# A nanobody against a TlpA family protein disulfide reductase

The target, a TlpA family protein disulfide reductase from an Anaerolineales bacterium (possibly one domain of it): MVLNFWASWCKPCEQEAAELEEAWKFYEADDEVVFLGADYVDTEPEARAYLKKYGITFSNGPDMGTKISQMFRIRGVPETYFIDQNGVLYFVKIGPFVSVDEIKSIVAQKLP

The starting nanobody: EVQLVESGGGLVQAGGSLRLSCVASGITFGLNFMAWYRQPPGNERDWVATIVYQRIIYADSVKGRFTVSRDNAKNTLYLQMNSLEPEDTATYYCWDFPNNIWGQGTLVTVSS

The site combines target strand residues (M1, L3, L36, G61, P62, I83), helical residues (K67, I68, M71, F72) and loops carrying S59, M64, N86 and G87. All structures and binding effects here come from computation, not experiment.

Numbering is sequential along each chain, rather than by an antibody scheme. Every mutation is in the binder, and each design is built on and compared with the current lead, initially the starting nanobody.

## The surface around target M1 and L36

What happens with I56L in CDR2 and F97S in CDR3?

Prediction: The modelled interaction gets much weaker. Binder I56 only grazes target M71, but F97 lies against target L36, A38, G61, P62 and I68. The mutant has no reliable pose. Replacing that ring with a small polar group is the likelier cause, though neither mutation is tested alone.

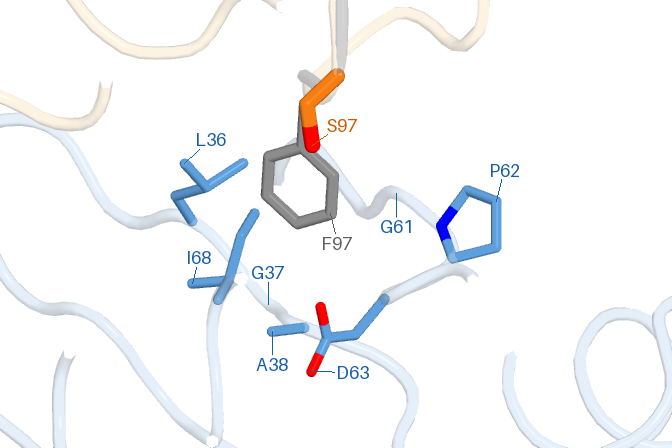
F97S overlaid on the earlier pose near target L36, P62 and I68, with the old side chain gray, the new one orange and target residues blue. The close-ups each come from a single predicted structure, whose polar contacts are dashed; the text counts only contacts that most of the models share.

How does F29S in CDR1 fare with Y53R in CDR2?

Prediction: The modelled interaction weakens sharply, with no dependable placement. Binder F29 covers target M1, V34, L36 and S59, while Y53 meets target M1, I83 and G87. Both rings give way to polar groups, which plausibly suit these mostly nonpolar patches poorly.

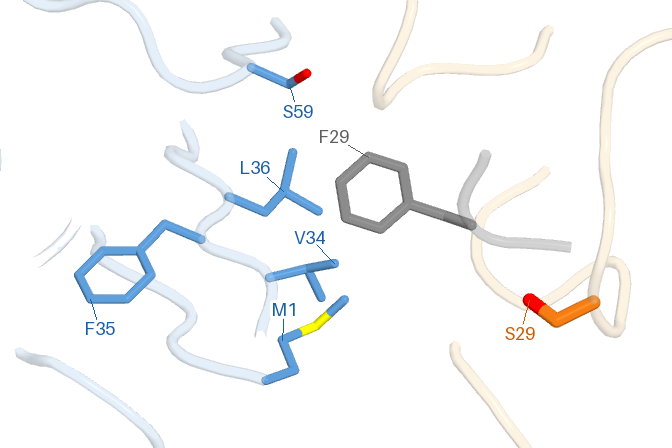
F29S overlaid on the earlier pose near target M1, V34, L36 and S59.

What about F29G together with P98F in CDR3?

Prediction: The modelled interaction gets weaker. Glycine, having no side chain, keeps none of binder F29's contacts steadily. Binder F98 retains proline's contact with target L36 and adds S59, and binder F33 reaches target I68. These gains apparently do not offset the lost ring or the loss of proline's rigidity.

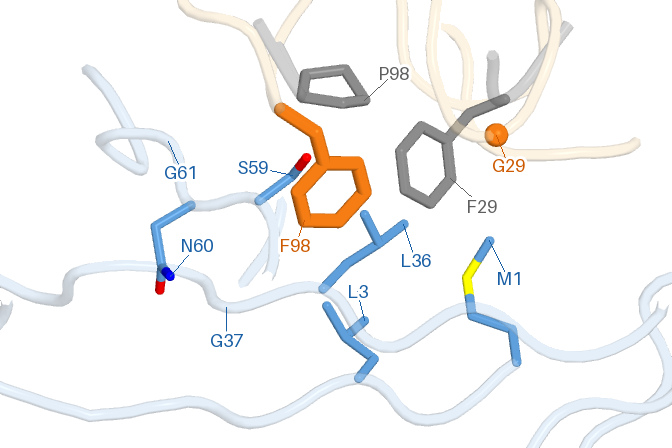
P98F and F29G beside target M1, L36 and S59.

What follows from F29M and F33K, both in CDR1?

Prediction: A far weaker modelled interaction results, and the pose becomes uncertain. Methionine keeps position 29 hydrophobic, but lysine brings a charge to where binder F33 rests on target M1, L3 and L36. Burying that charge may be the larger cost.

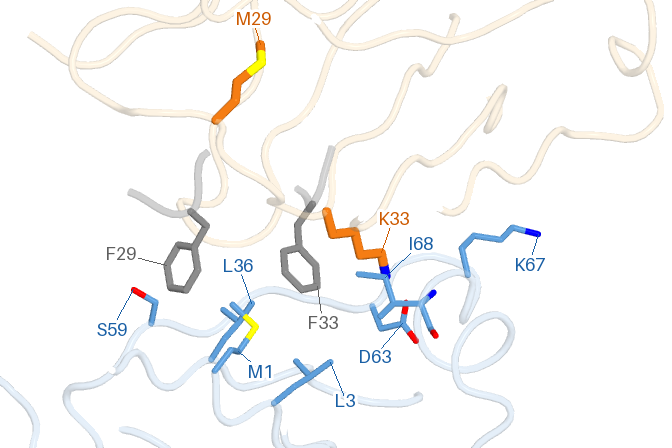
F33K and F29M overlaid on the earlier pose near target M1, L3 and L36.

What does Y53K do on its own?

Prediction: The modelled interaction gets much weaker. No convincing pose remains, suggesting that a flexible, charged chain cannot replace tyrosine's flat face against target M1, I83 and G87. Arginine here may have posed the same problem.

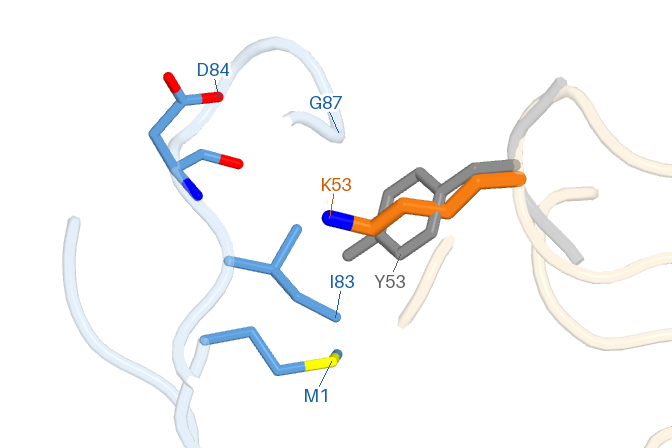
Y53K overlaid on the earlier pose near target M1, I83 and G87.

How do F33H and F97S behave together?

Prediction: The modelled interaction weakens greatly, and the binder cannot be placed with confidence. Both phenylalanines border target L36, and both replacements are more polar. Since F97S appears in another much weaker design, this says little about histidine itself.

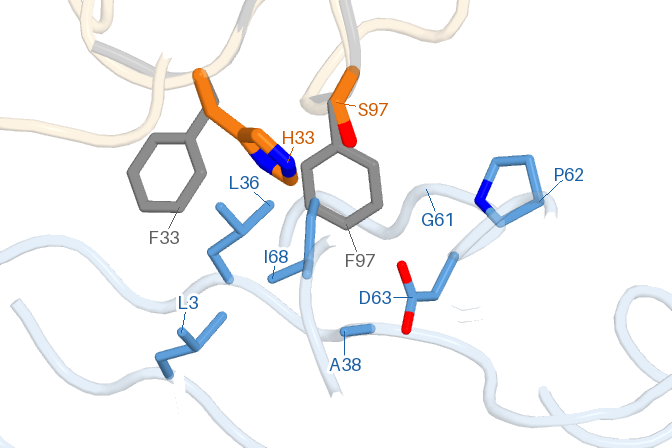
F97S and F33H overlaid on the earlier pose near target L3, L36, P62 and I68.

## CDR2 and target M71

What is the effect of V52F?

Prediction: The modelled interaction gets weaker. The ring keeps valine's contacts with target M71 and F72 and adds M1 and I83. Elsewhere, binder F33 gains target I68, and binder Y37 forms a hydrogen bond to the target M64 backbone. However, binder F29, F33 and Y53 lose target S59, M1 and I83, respectively, so the extra bulk seems to displace its neighbors.

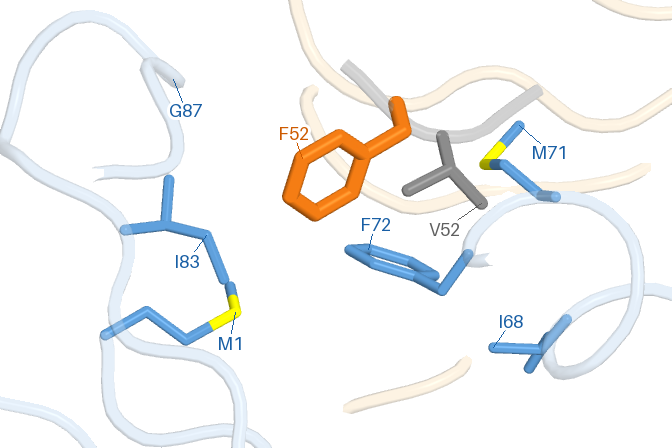
V52F among target M1, M71, F72 and I83.

What happens with R55F?

Prediction: Much weaker is the verdict on the modelled interaction. Binder R55 lies along target M71 and hydrogen bonds to its backbone. Phenylalanine yields no trustworthy pose, perhaps because it lacks arginine's flexible reach and polar tip.

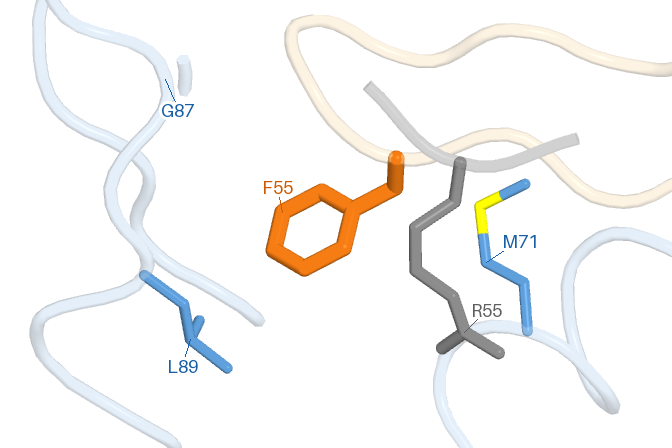
R55F near target M71, G87 and L89.

## CDR3 and its neighbors along the target strands

How does N100L fare?

Prediction: The modelled interaction gets far weaker, without a credible pose. Binder N100 touches only target P62, which leucine might be expected to suit, so the contacts leave this unexplained. Asparagine may help shape CDR3.

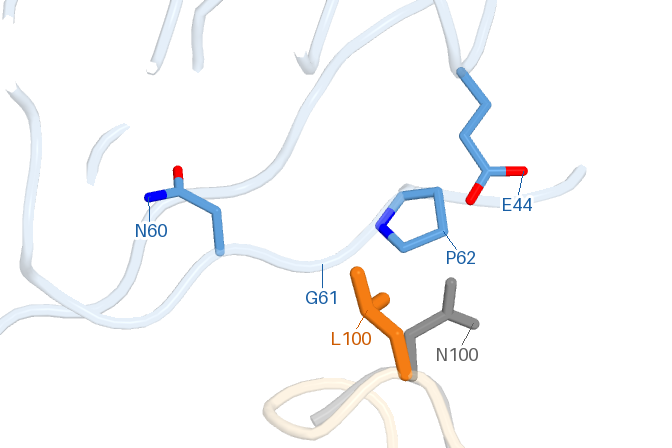
N100L overlaid on the earlier pose near target G61 and P62.

What comes of pairing F33S with P98W?

Prediction: The modelled interaction weakens markedly, and placement is again unreliable. Serine removes the hydrophobic cover over target M1, L3 and L36, while tryptophan puts a large ring where a compact proline meets target L36. Either could be responsible.

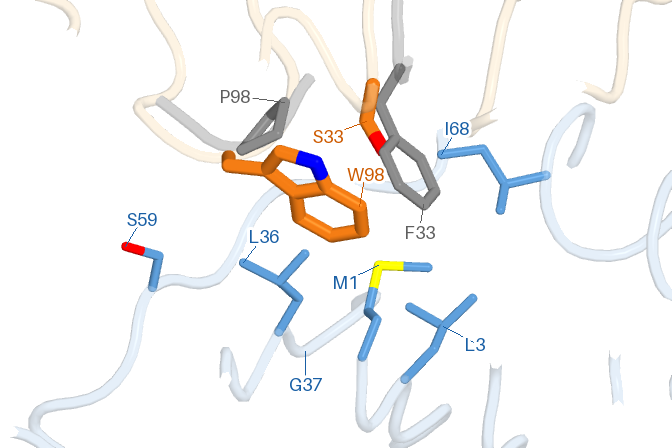
P98W and F33S near target M1, L3, L36 and S59.

What about I57M in CDR2 with F97L?

Prediction: The modelled interaction gets stronger, and this design becomes the current lead. Binder M57 keeps target K67 and M71 and extends to Q70. Binder L97 gives up target A38 but retains L36, G61, P62 and I68, so an aromatic ring appears unnecessary there.

Binder V52 gains target I68, while binder Y37 loses target M64. Binder R55 gains target F72 but drops its hydrogen bond to M71. The benefit cannot be assigned to either mutation alone.

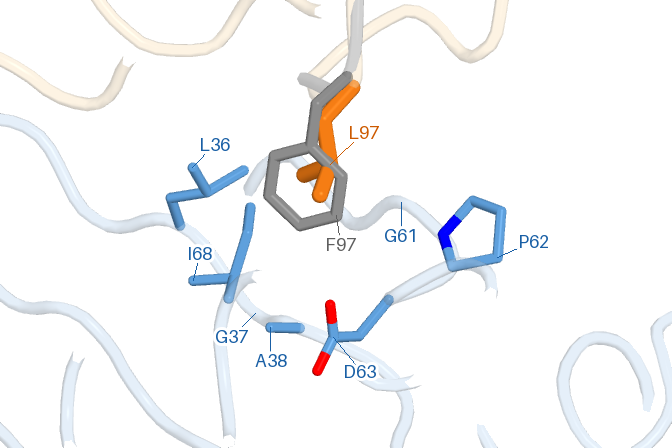
F97L beside target L36, G61, P62 and I68.

How does the current lead respond to F29W and Y53S?

Prediction: The modelled interaction gets much weaker, leaving no well-defined pose. Tryptophan may crowd the patch of target M1, V34, F35, L36 and S59 that binder F29 now occupies. Serine is probably too short to cover target I83 and G87, consistent with the other replacements of binder Y53.

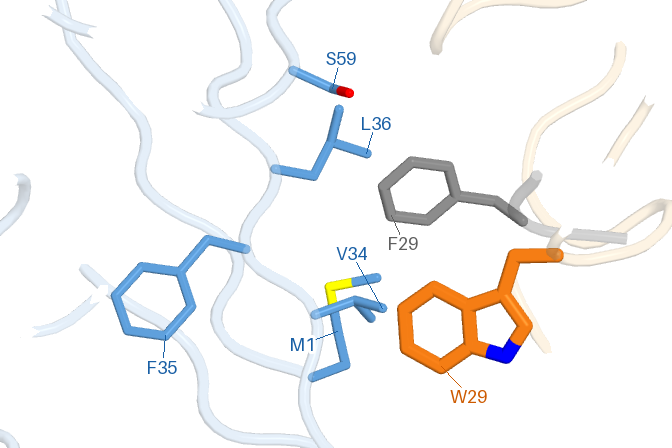
F29W overlaid on the earlier pose near target M1, F35, L36 and S59.

What does F33I do?

Prediction: The modelled interaction strengthens, so the current lead now carries I57M, F97L and F33I. Isoleucine keeps target M1, L3 and L36 and adds I68, suggesting that its compact, branched shape fits well between strands and helix. Binder Y37 regains target M64, and binder R55 hydrogen bonds to the target G87 backbone. The improvement comes even though binder F29 loses target M1, F35 and L36.

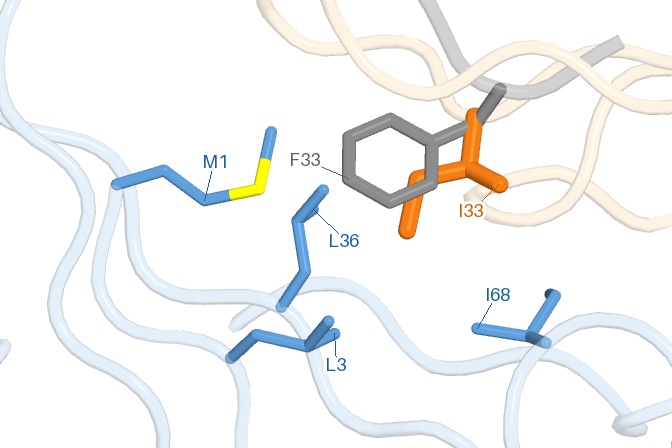
F33I among target M1, L3, L36 and I68.

## Around target I68 and M71

What is the effect of T50I in CDR2?

Prediction: The modelled interaction gets weaker. Binder T50 touches target M71, whereas isoleucine meets target I68 instead. That residue already has partners in binder I33 and L97, so the larger side chain may add crowding while giving up a useful contact.

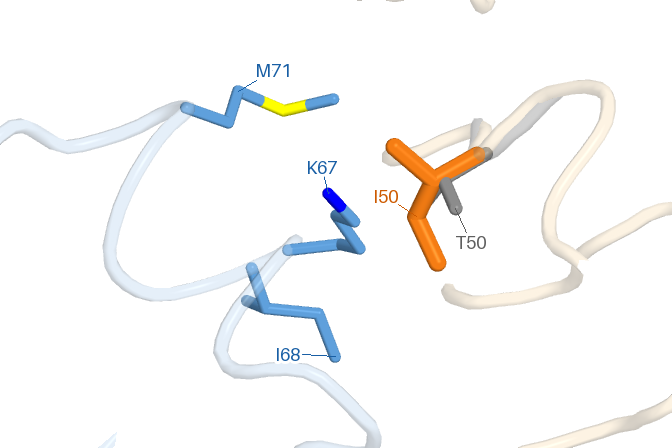
T50I near target K67, I68 and M71.

What happens with I33L?

Prediction: The modelled interaction becomes far weaker. Leucine holds target M1 and L36 but loses L3 and I68, although binder V52 picks up the latter. The two side chains are isomers, so the difference probably lies in shape: isoleucine branches closer to the backbone.

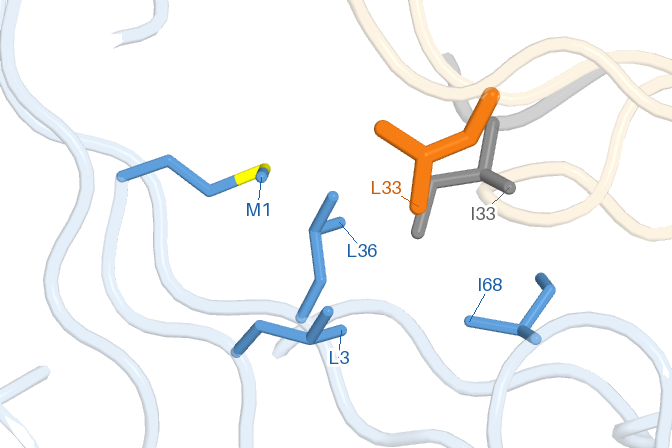
I33L among target M1, L3, L36 and I68.

How do R55W and N100V fare together?

Prediction: The modelled interaction gets much weaker. Binder W55 reaches target F72, I83 and L89, but gives up the M71 contact and the hydrogen bond to G87. Binder V100 still touches target P62. Binder W95 trades target P62 for I68, P98 gains target S59, and I33 loses target M1. Either mutation could be at fault, since hydrophobic replacements at each position also fare poorly alone.

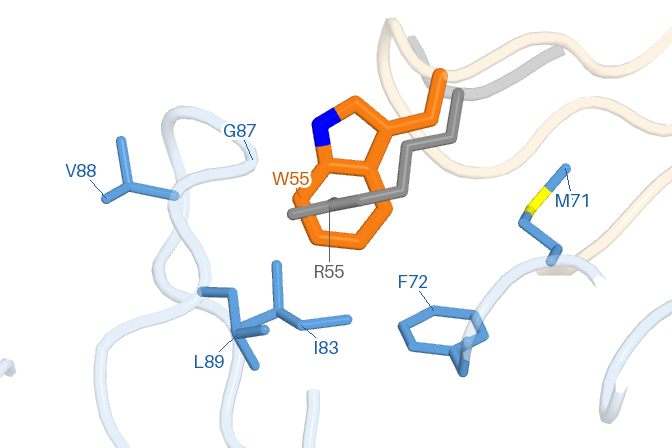
R55W near target M71, F72, I83, G87 and L89.

## The whole interface

The best design carries F33I, I57M and F97L. Its modelled interaction is far stronger than the starting nanobody's, and its interface is predicted with confidence.

Its sequence: EVQLVESGGGLVQAGGSLRLSCVASGITFGLNIMAWYRQPPGNERDWVATIVYQRIMYADSVKGRFTVSRDNAKNTLYLQMNSLEPEDTATYYCWDLPNNIWGQGTLVTVSS

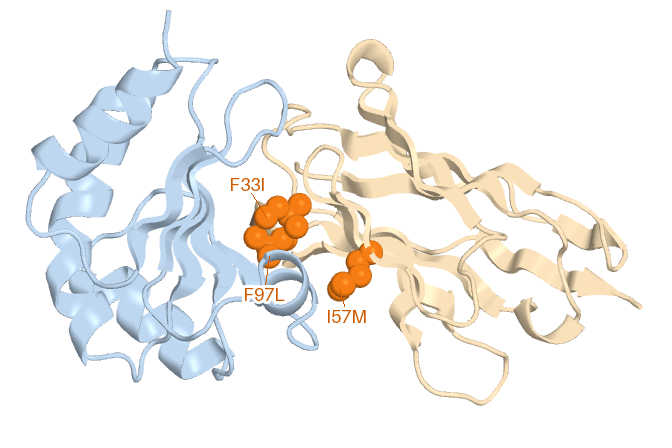
The final complex, with the target pale blue, the binder pale orange and side chains that differ from the start as orange spheres.

The predictions favor closely fitted hydrophobic side chains at the center of this site. Binder position 33 does best as isoleucine, spanning target M1, L3, L36 and I68. Position 97 appears to need a nonpolar side chain near target G61 and I68, and leucine serves when paired with M57 along target K67, Q70 and M71.

Around that center, they favor keeping binder T50 and V52 small against the helix, Y53 aromatic over target M1, I83 and G87, and R55 able to reach target backbone. Binder N100 is best retained beside target P62, and no design replacing P98 improves. Binder Y37, W95 and W102 around target M64, W47 on target K67, and Q54 at the target N86 and G87 backbone complete the interface but are untested. Binder F29 is never changed alone and is not among the final contacts.

The changes to avoid, on these predictions, are polar or charged groups on the nonpolar patches, leucine at 33, extra bulk at 50 or 52, and hydrophobic replacements at 55 or 100. New contacts can come at the expense of existing ones, so fit appears to matter more than size or hydrophobicity alone.